# Antibody Fv variants against an Arenimonas HMA domain-containing protein

Target, the HMA domain-containing protein from Arenimonas: MEYEVNIAGVAADLGAINEALCAADPAAVADLDPFSPVLRVSAAVTTGELLGLLHETGCEVAPHAVRTRPSTCCGGCGG

Starting Fv, numbered sequentially along each chain: VH: EVQLVQSGAEVKKPGSSVKVSCKASGGSLSGYVVSWVRQAPGQGLEWMGGIYPSEGKTNYAQKFQGRVTITADESTSTAYMELSSLRSEDTAVYYCARIDVQQLFVIDSWGQGTLVTVSS VL: NFMLTQPHSVSESPGKTVTISCTRSSGNIGDDWNYWYQQRPGSAPTTVIYRNNNRMSGVPDRFSGSIDSSSNSASLTISGLKTEDEADYYCQSQDISARSNVFGGGTKLTVL

Predicted structure:
């Protein structure tokens, strides 16, 4: 599963988040978009599990802050 | 800790281009954004854009889209900002800044600034 | 897109407390992280406050940052003012939706 999480305005510890994700999915990875406070998550967890794991690390995002990433085809939207 | 050392002052004619360098001494650009901010004489700070060399991604302020090109060479820990079609309004001090993405977008170092003067 | 408005100048006596405001024109101040930079004449800026209320390493604890949703603003507060605090101060926010960075116009602090 691929997720985008808006973490603006909340506490976030990337080390703790990655540790919690790896405990649930050893192949999981989370990193930040380089230009905005959006966490990019690849993990075999449901949205509910992801929110629970983020909460455990102190990252108190609302459910609407989490989006499933579009497929890898971004459709040449520019940049 | 890390020093960002920029290239020297430049005097340019309108219509030309300038390319300013920013070298990270005592550190790396891996995991960092290099951002460019300019300051016209007596004016405030204005964000121009940045590059994340680890993924080869750039982000430009809309005002400069089409005139600014930001590049980086990780092997030399150097970023570059090129501004084309220069006008007198582009006279400014140009700063580079290193943004720590892992610390959630903290600027941990500023370059000393490069004065670019555009005059006929 | 939003703008950040700062007073052009503020002044206060040594030993007193000053607060520099940074008012956001649209959206909510809490939707994006806010930062403060100090710039002395002839020098590059330095980071003072990051992510609303965190002091950069080496910054005295008499500097503090806050946000206030009711006035839609960020604030830099400097207590126990010293003459070396005379500088220009800039607030900055990330604009997530525009994928850009917005600076306030800057505030000149004079310590009289």
């Amino acid at each position: 599963m691929e997720y985008e999480v808006n973490i603006a305005g909340v506490a976030a510890d990337l080390g703790a988040i990655n540790e919690a994700l790896c405990a649930a999915d050893p192949a999981a990875v989370a990193d930040l978009d380089p230009f905005s406070p959006v966490l990019r998550v690849s993990a075999a967890v449901t949205t509910g599990e992801l929110l629970g794991l983020l909460h455990e690390t102190g990252c108190e995002v609302a459910p609407h802050a989490v989006r499933t990433r579009p497929s890898t085809c971004c459709g040449g939207c520019g940049g | 800790e890390v020093q960002l050392v920029q290239s020297g002052a430049e005097v340019k004619k309108p219509g030309s281009s300038v390319k300013v360098s920013c070298k990270a001494s005592g550190g790396s650009l891996s995991g960092y954004v290099v951002s460019w901010v300019r300051q016209a004489p007596g004016q405030g700070l204005e964000w121009m854009g940045g590059i994340y060399p680890s993924e080869g991604k750039t982000n430009y302020a809309q005002k400069f889209q089409g005139r600014v090109t930001i590049t980086a060479d990780e092997s030399t820990s150097t970023a570059y900002m090129e501004l084309s079609s220069l006008r007198s309004e582009d006279t400014a001090v140009y700063y580079c800044a290193r943004i720590d993405v892992q610390q959630l977008f903290v600027i941990d170092s500023w370059g000393q600034g490069t004065l670019v003067t555009v005059s006929s | 897109n939003f703008m950040l408005t700062q007073p052009h100048s503020v002044s206060e006596s040594p030993g007193k407390t000053v607060t520099i405001s940074c008012t956001r024109s649209s959206g909510n101040i809490g939707d994006d992280w806010n930062y403060w930079y100090q710039q002395r004449p002839g020098s590059a800026p330095t980071t003072v406050i990051y992510r609303n209320n965190n002091r950069m390493s080496g910054v005295p604890d008499r500097f503090s940052g806050s946000i206030d949703s009711s006035s839609n603003s960020a604030s830099l507060t400097i207590s126990g003012l010293k003459t070396e605090d005379e500088a220009d101060y800039y607030c900055q926010s990330q604009d997530i939706s525009a994928r850009s960075n917005v600076f306030g116009g800057g505030t000149k602090l004079t310590v009289l």

All structures and binding outcomes here are computed predictions, not laboratory measurements.

## VH K to E at position 57 and F to L at position 105

VH K57, in CDR-H2, lies against target F35, close to the similarly charged target R40. VH F105, in CDR-H3, covers target P34 through P37.

The variant ranks higher than the start, and both mutations are kept. VH E57 still touches target F35, though near acidic D33, while VH L105 meets target L32, P34 and S36. VL gains contacts with target N6, F35 and V38. Less repulsion from target R40 or a better-fitting leucine could explain the gain.

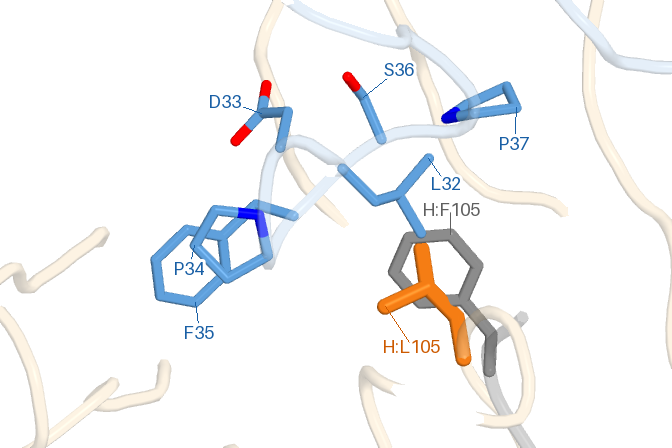
VH F to L at position 105, with the old side chain gray, the new one orange and target L32 through P37 blue. In every panel, a dashed line is a polar contact in that particular model; only those that persist from model to model count as bonds in the text.

## VH E to F at position 57 and VL D to W at position 31

VH E57 rests on target F35, and the backbone of VL D31, in CDR-L1, hydrogen-bonds to target N6.

This pair ranks lower than the best design so far. VH F57 only grazes the target, and VL W31 keeps the backbone bond. Two aromatic groups replace charges while apparently adding little packing.

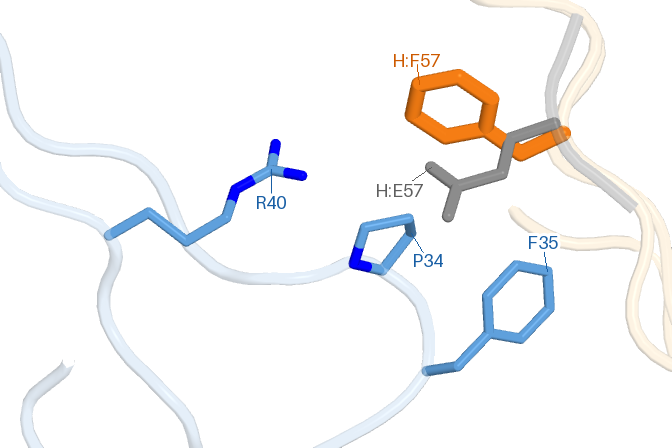
VH E to F at position 57, with target P34, F35 and R40.

## VH V to T at position 33 and VL W to Y at position 33

VH V33, in CDR-H1, contacts target P34 and F35. VL W33, in CDR-L1, lies across target I7, A8 and P37.

The result ranks lower. VH T33 keeps its contacts, and VL Y33 hydrogen-bonds to the target backbone at I7, G9 and V10, but VH E55 loses its salt bridge to target R40. The new bonds may not repay the cost of burying more polar groups.

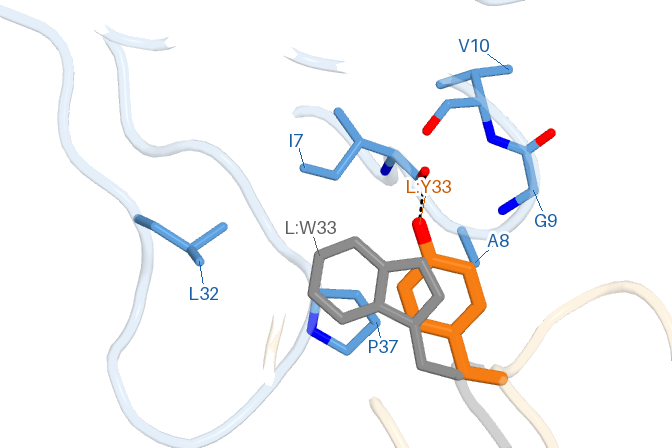
VL W to Y at position 33, with target I7 through V10 and P37.

## VL W to M at position 33 and R to K at position 99

VL W33 covers target I7, A8 and P37. VL R99, in CDR-L3, forms a salt bridge with target D33 and touches F35.

Together these mutations rank far lower. VL M33 misses target I7, and VL K99 keeps the bridge but loses target F35. Both replacements lack the flat groups of the originals, which probably loosens packing.

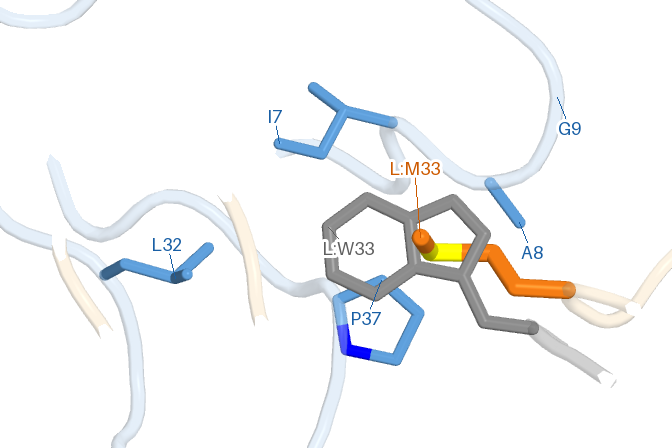
VL W to M at position 33, with target I7, A8 and P37.

## VH E to R at position 55 and N to E at position 59

In CDR-H2, VH E55 pairs with target R40 but sits near acidic target D31. VH N59 touches target F35.

This variant ranks higher and becomes the best design so far. VH R55 forms a salt bridge with target D31 and a hydrogen bond to the target L32 backbone, which plausibly outweigh its closeness to target R40. VH E59 stays on target F35, while VH E57 shifts to target P34. Neither mutation can be credited alone.

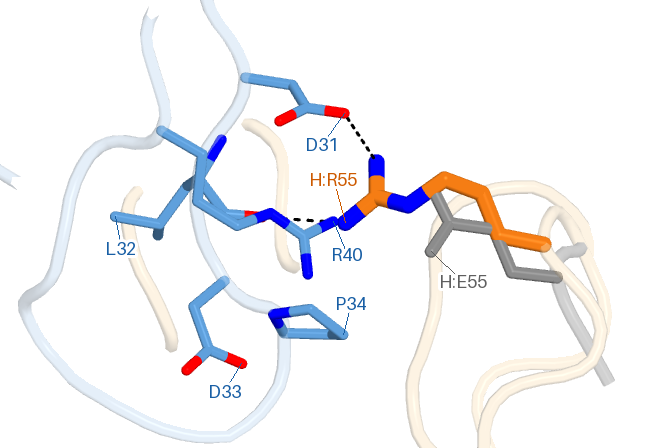
VH E to R at position 55, with target D31, L32 and R40.

## VL D to S at position 32 and Q to N at position 94

VL D32, in CDR-L1, brushes target A8 and P37. VL Q94, in CDR-L3, has only marginal contact with target F35 through P37.

The ranking is about the same, and neither mutation is kept. VL N94 settles against target P37 while VL S32 stays peripheral, apparently too small a change to matter.

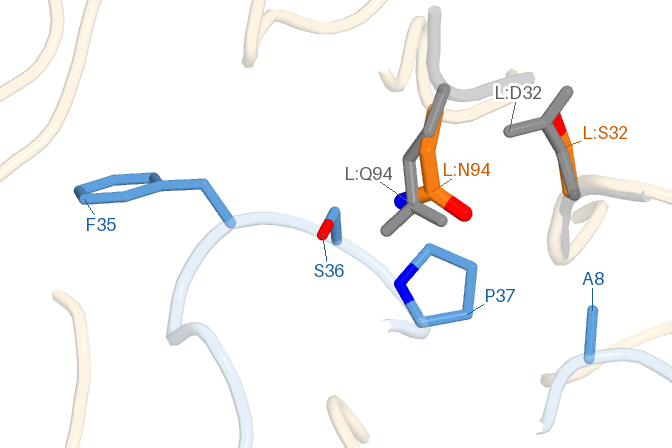
VL Q to N at position 94 and D to S at position 32, with target A8 and F35 through P37.

## VH Q to E at position 103 and VL Q to N at position 94

VH Q103, in CDR-H3, makes no lasting target contact, and VL Q94 skims target F35 through P37.

This variant ranks about level and is not carried forward. VL N94 contacts target S36 and P37 without evident benefit, and the new charge at VH E103 finds no partner.

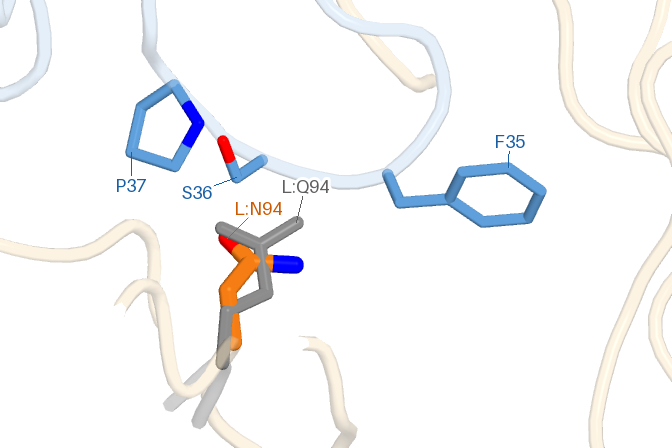
VL Q to N at position 94, with target F35, S36 and P37.

## VH R to E at position 55 and L to T at position 105

VH R55 engages target D31 and the L32 backbone, while VH L105 sits against target L32, P34 and S36.

The combination ranks far lower. VH E55 again pairs with target R40 near acidic D31, and VH T105 scarcely reaches the target. VH L104 loses target L14, and VL W33 loses a hydrogen bond to the target A8 backbone. Poorer charge matching and reduced hydrophobic packing may both contribute.

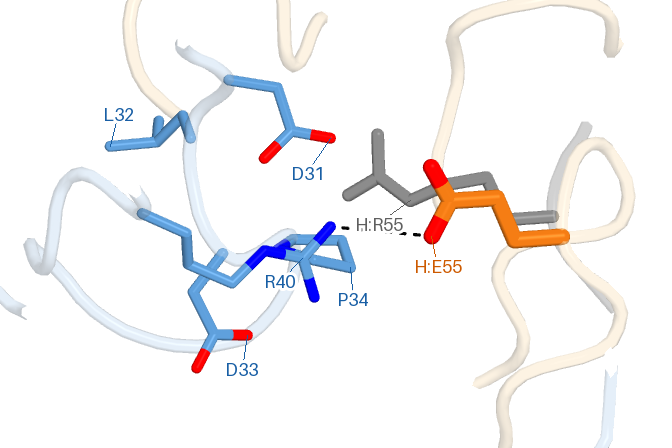
VH R to E at position 55, with target D31, L32 and R40.

## VH V to K at position 101 and VL W to M at position 33

VH V101, in CDR-H3, contacts target L32 and P34. VL W33 now spans target I7, A8, L32 and P37 and bonds to the A8 backbone.

Against the best design so far, this ranks far lower. VH K101 adds bonds to target D31 and the L32 backbone, but VH R55 loses its own bond to that backbone. VL M33 retains only packing with target A8 and P37. Both methionine variants fall steeply, which suggests the tryptophan matters, although neither isolates it.

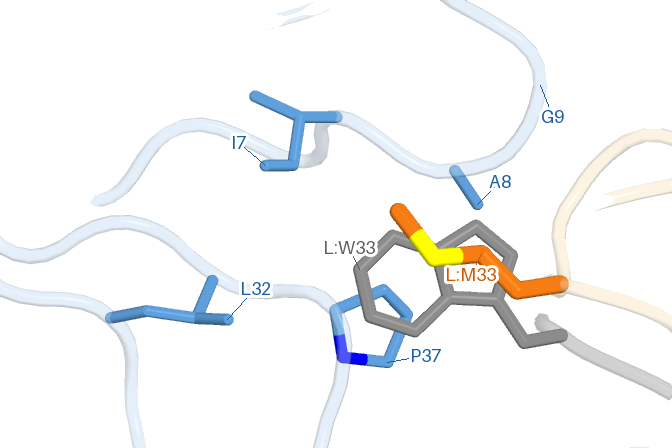
VL W to M at position 33, with target I7, A8, L32 and P37.

## VH T to N at position 58 and VL N to S at position 52

VH T58, in CDR-H2, grazes target F35, and VL N52, in CDR-L2, grazes target A8.

The rank hardly moves, and both mutations are dropped. VH N58 stays marginal, VL S52 makes no stable contact, and VL W33 loses its bond to target A8. These edge positions seem to contribute little.

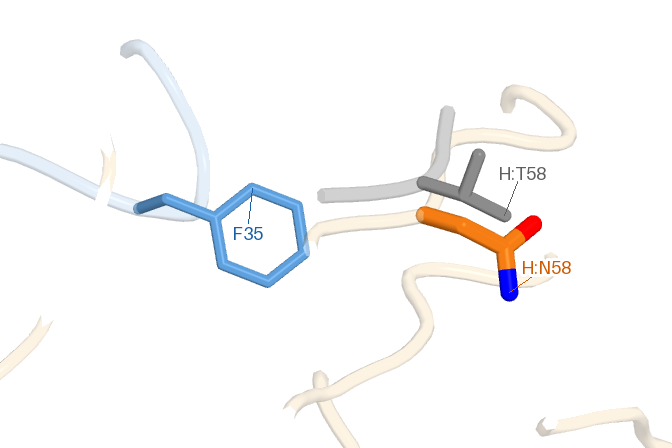
VH T to N at position 58, with target F35.

## VH I to W at position 51 and VL I to W at position 96

VH I51, in CDR-H2, just reaches target F35. VL I96, in CDR-L3, rests on target P37 and V38.

The double tryptophan variant ranks lower. VH W51 remains peripheral, while VL W96 reaches target N6, S36, V38 and R67 but leaves P37. The bulk may disturb neighbours: VH R55 loses its backbone bond, and VL R99 comes near positive target R40.

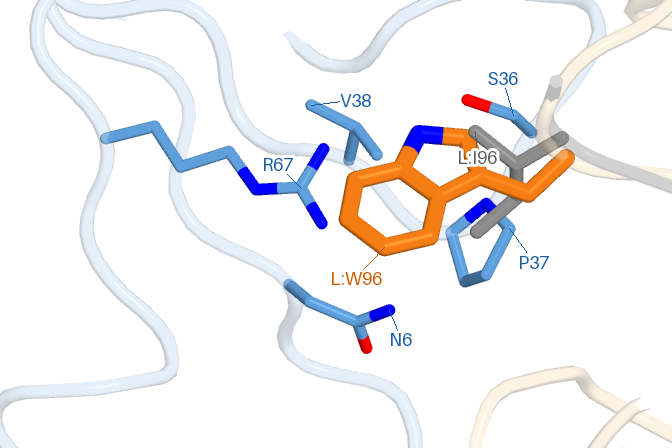
VL I to W at position 96, with target N6, S36 through V38 and R67.

## VH S to T at position 28 and VL Q to N at position 94

VH S28, in CDR-H1, has no consistent target contact, and VL Q94 brushes target F35 through P37.

With the ranking essentially unchanged, neither mutation is retained. VH T28 stays off the interface, and VL N94 again meets target S36 and P37, packing that appears to add little.

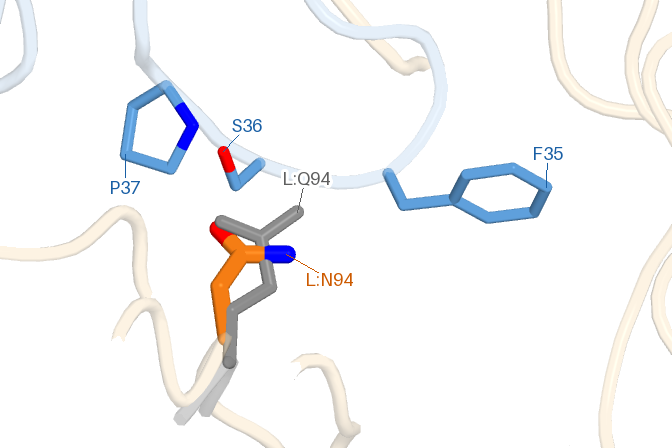
VL Q to N at position 94, beside target F35 through P37.

## VH Y to F at position 52 and V to N at position 101

VH Y52, in CDR-H2, lies against target P34 and F35, and VH V101 against target L32 and P34.

The variant ranks about the same and is set aside. VH F52 keeps only target P34, VH N101 trades packing for a hydrogen bond to the target L32 backbone, and VH Q102 gains target L14. Gains and losses may cancel.

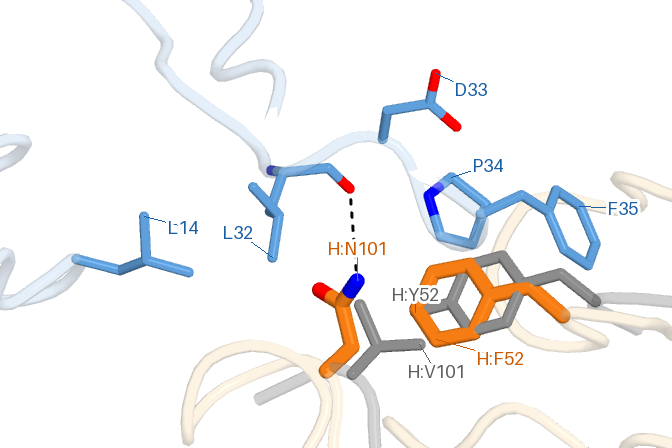
VH V to N at position 101 and Y to F at position 52, with target L14 and L32 through F35.

## VH Y to L at position 52 and R to V at position 55

VH Y52 covers target P34 and F35, while VH R55 bonds to target D31 and the L32 backbone.

These smaller side chains rank lower. VH L52 touches only target P34, VH V55 has no stable contact, and VH V101 loses target P34. Removing polar bonds and packing together is the likely cost.

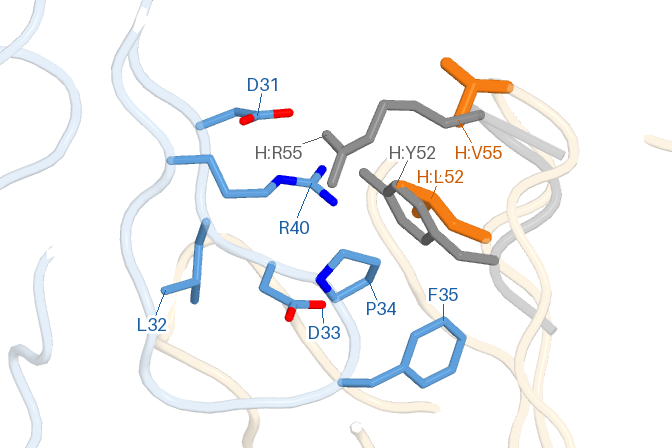
VH R to V at position 55 and Y to L at position 52, with target D31 through F35 and R40.

## VL D to N at position 31 and R to Y at position 99

VL D31 bonds to target N6 through its backbone, and VL R99 pairs with target D33.

This design ranks lower. VL N31 preserves the backbone bond, but VL Y99 makes no lasting contact, so the missing salt bridge is the likelier cause.

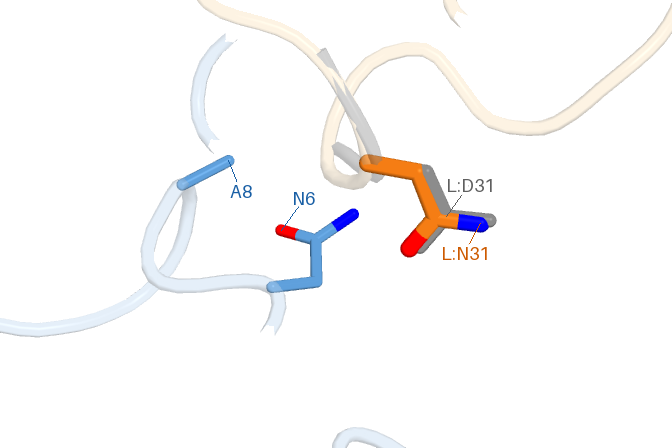
VL D to N at position 31, with target N6 and A8.

## VH E to A at position 57 and E to N at position 59

In the best design so far, VH E57 touches target P34 and forms a salt bridge with target R40, despite nearby target D33. VH E59 rests on target F35.

Without these acids, the variant ranks far lower. VH A57 only grazes target F35, VH N59 keeps its packing, and VH R55 loses its backbone bond. Leaving target R40 unpaired beside VH R55 is probably costly.

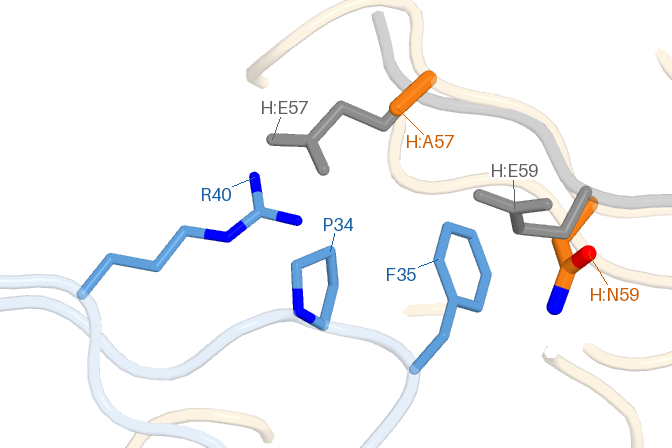
VH E to A at position 57 and E to N at position 59, with target P34, F35 and R40.

## VH E to D at position 57 and E to Y at position 59

VH E57 reaches target P34 and R40, and VH E59 contacts target F35.

This pair also ranks far lower. VH Y59 stays on target F35, but VH D57 makes no salt bridge, VH R55 loses its backbone bond, and VL R99 approaches target R40. Aspartate seems too short, though losing the charge at VH position 59 may matter too.

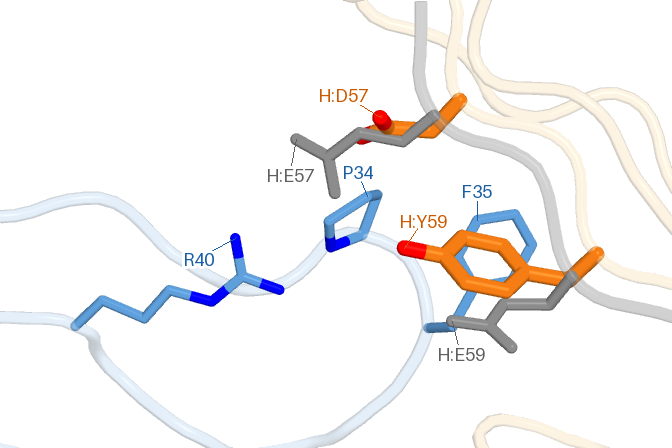
VH E to D at position 57 and E to Y at position 59, with target P34, F35 and R40.

## Final design and what the predictions favor

The overall best design carries four VH mutations: E to R at position 55, K to E at position 57, N to E at position 59 and F to L at position 105. It ranks far higher than the start, and its interface is predicted with confidence.

Final Fv: VH: EVQLVQSGAEVKKPGSSVKVSCKASGGSLSGYVVSWVRQAPGQGLEWMGGIYPSRGETEYAQKFQGRVTITADESTSTAYMELSSLRSEDTAVYYCARIDVQQLLVIDSWGQGTLVTVSS VL: NFMLTQPHSVSESPGKTVTISCTRSSGNIGDDWNYWYQQRPGSAPTTVIYRNNNRMSGVPDRFSGSIDSSSNSASLTISGLKTEDEADYYCQSQDISARSNVFGGGTKLTVL

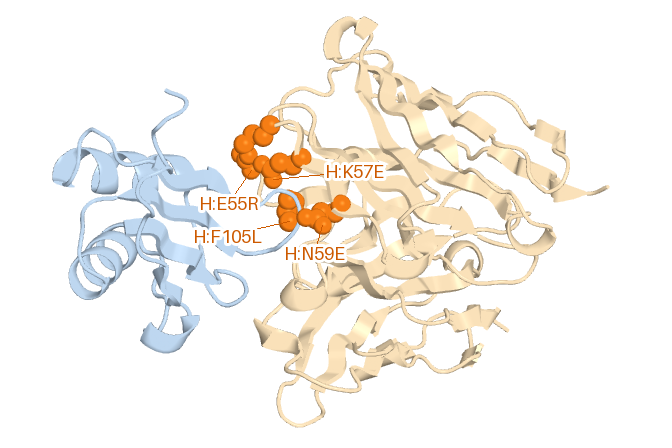
The final complex, with the target pale blue, the Fv pale orange and side chains that differ from the start as orange spheres.

The predictions favor hydrophobic cover over target L32 through V38, supplied by VH V33, an aromatic ring at VH position 52, VH L104, VH L105 and VL I96. Tryptophan is preferred at VL position 33, where it spans this stretch and target I7 and A8.

Around that core, the models favor long, matched charges: VH R55 for target D31, VH E57 for target R40 and VL R99 for target D33, with VH E59 alongside. Variants that remove these pairings, replace VL W33, shrink VH L105 to threonine or add bulky aromatics at the edge all rank lower, while mild peripheral changes offer no predicted gain. Because every variant carries two mutations, each single-position preference remains an inference.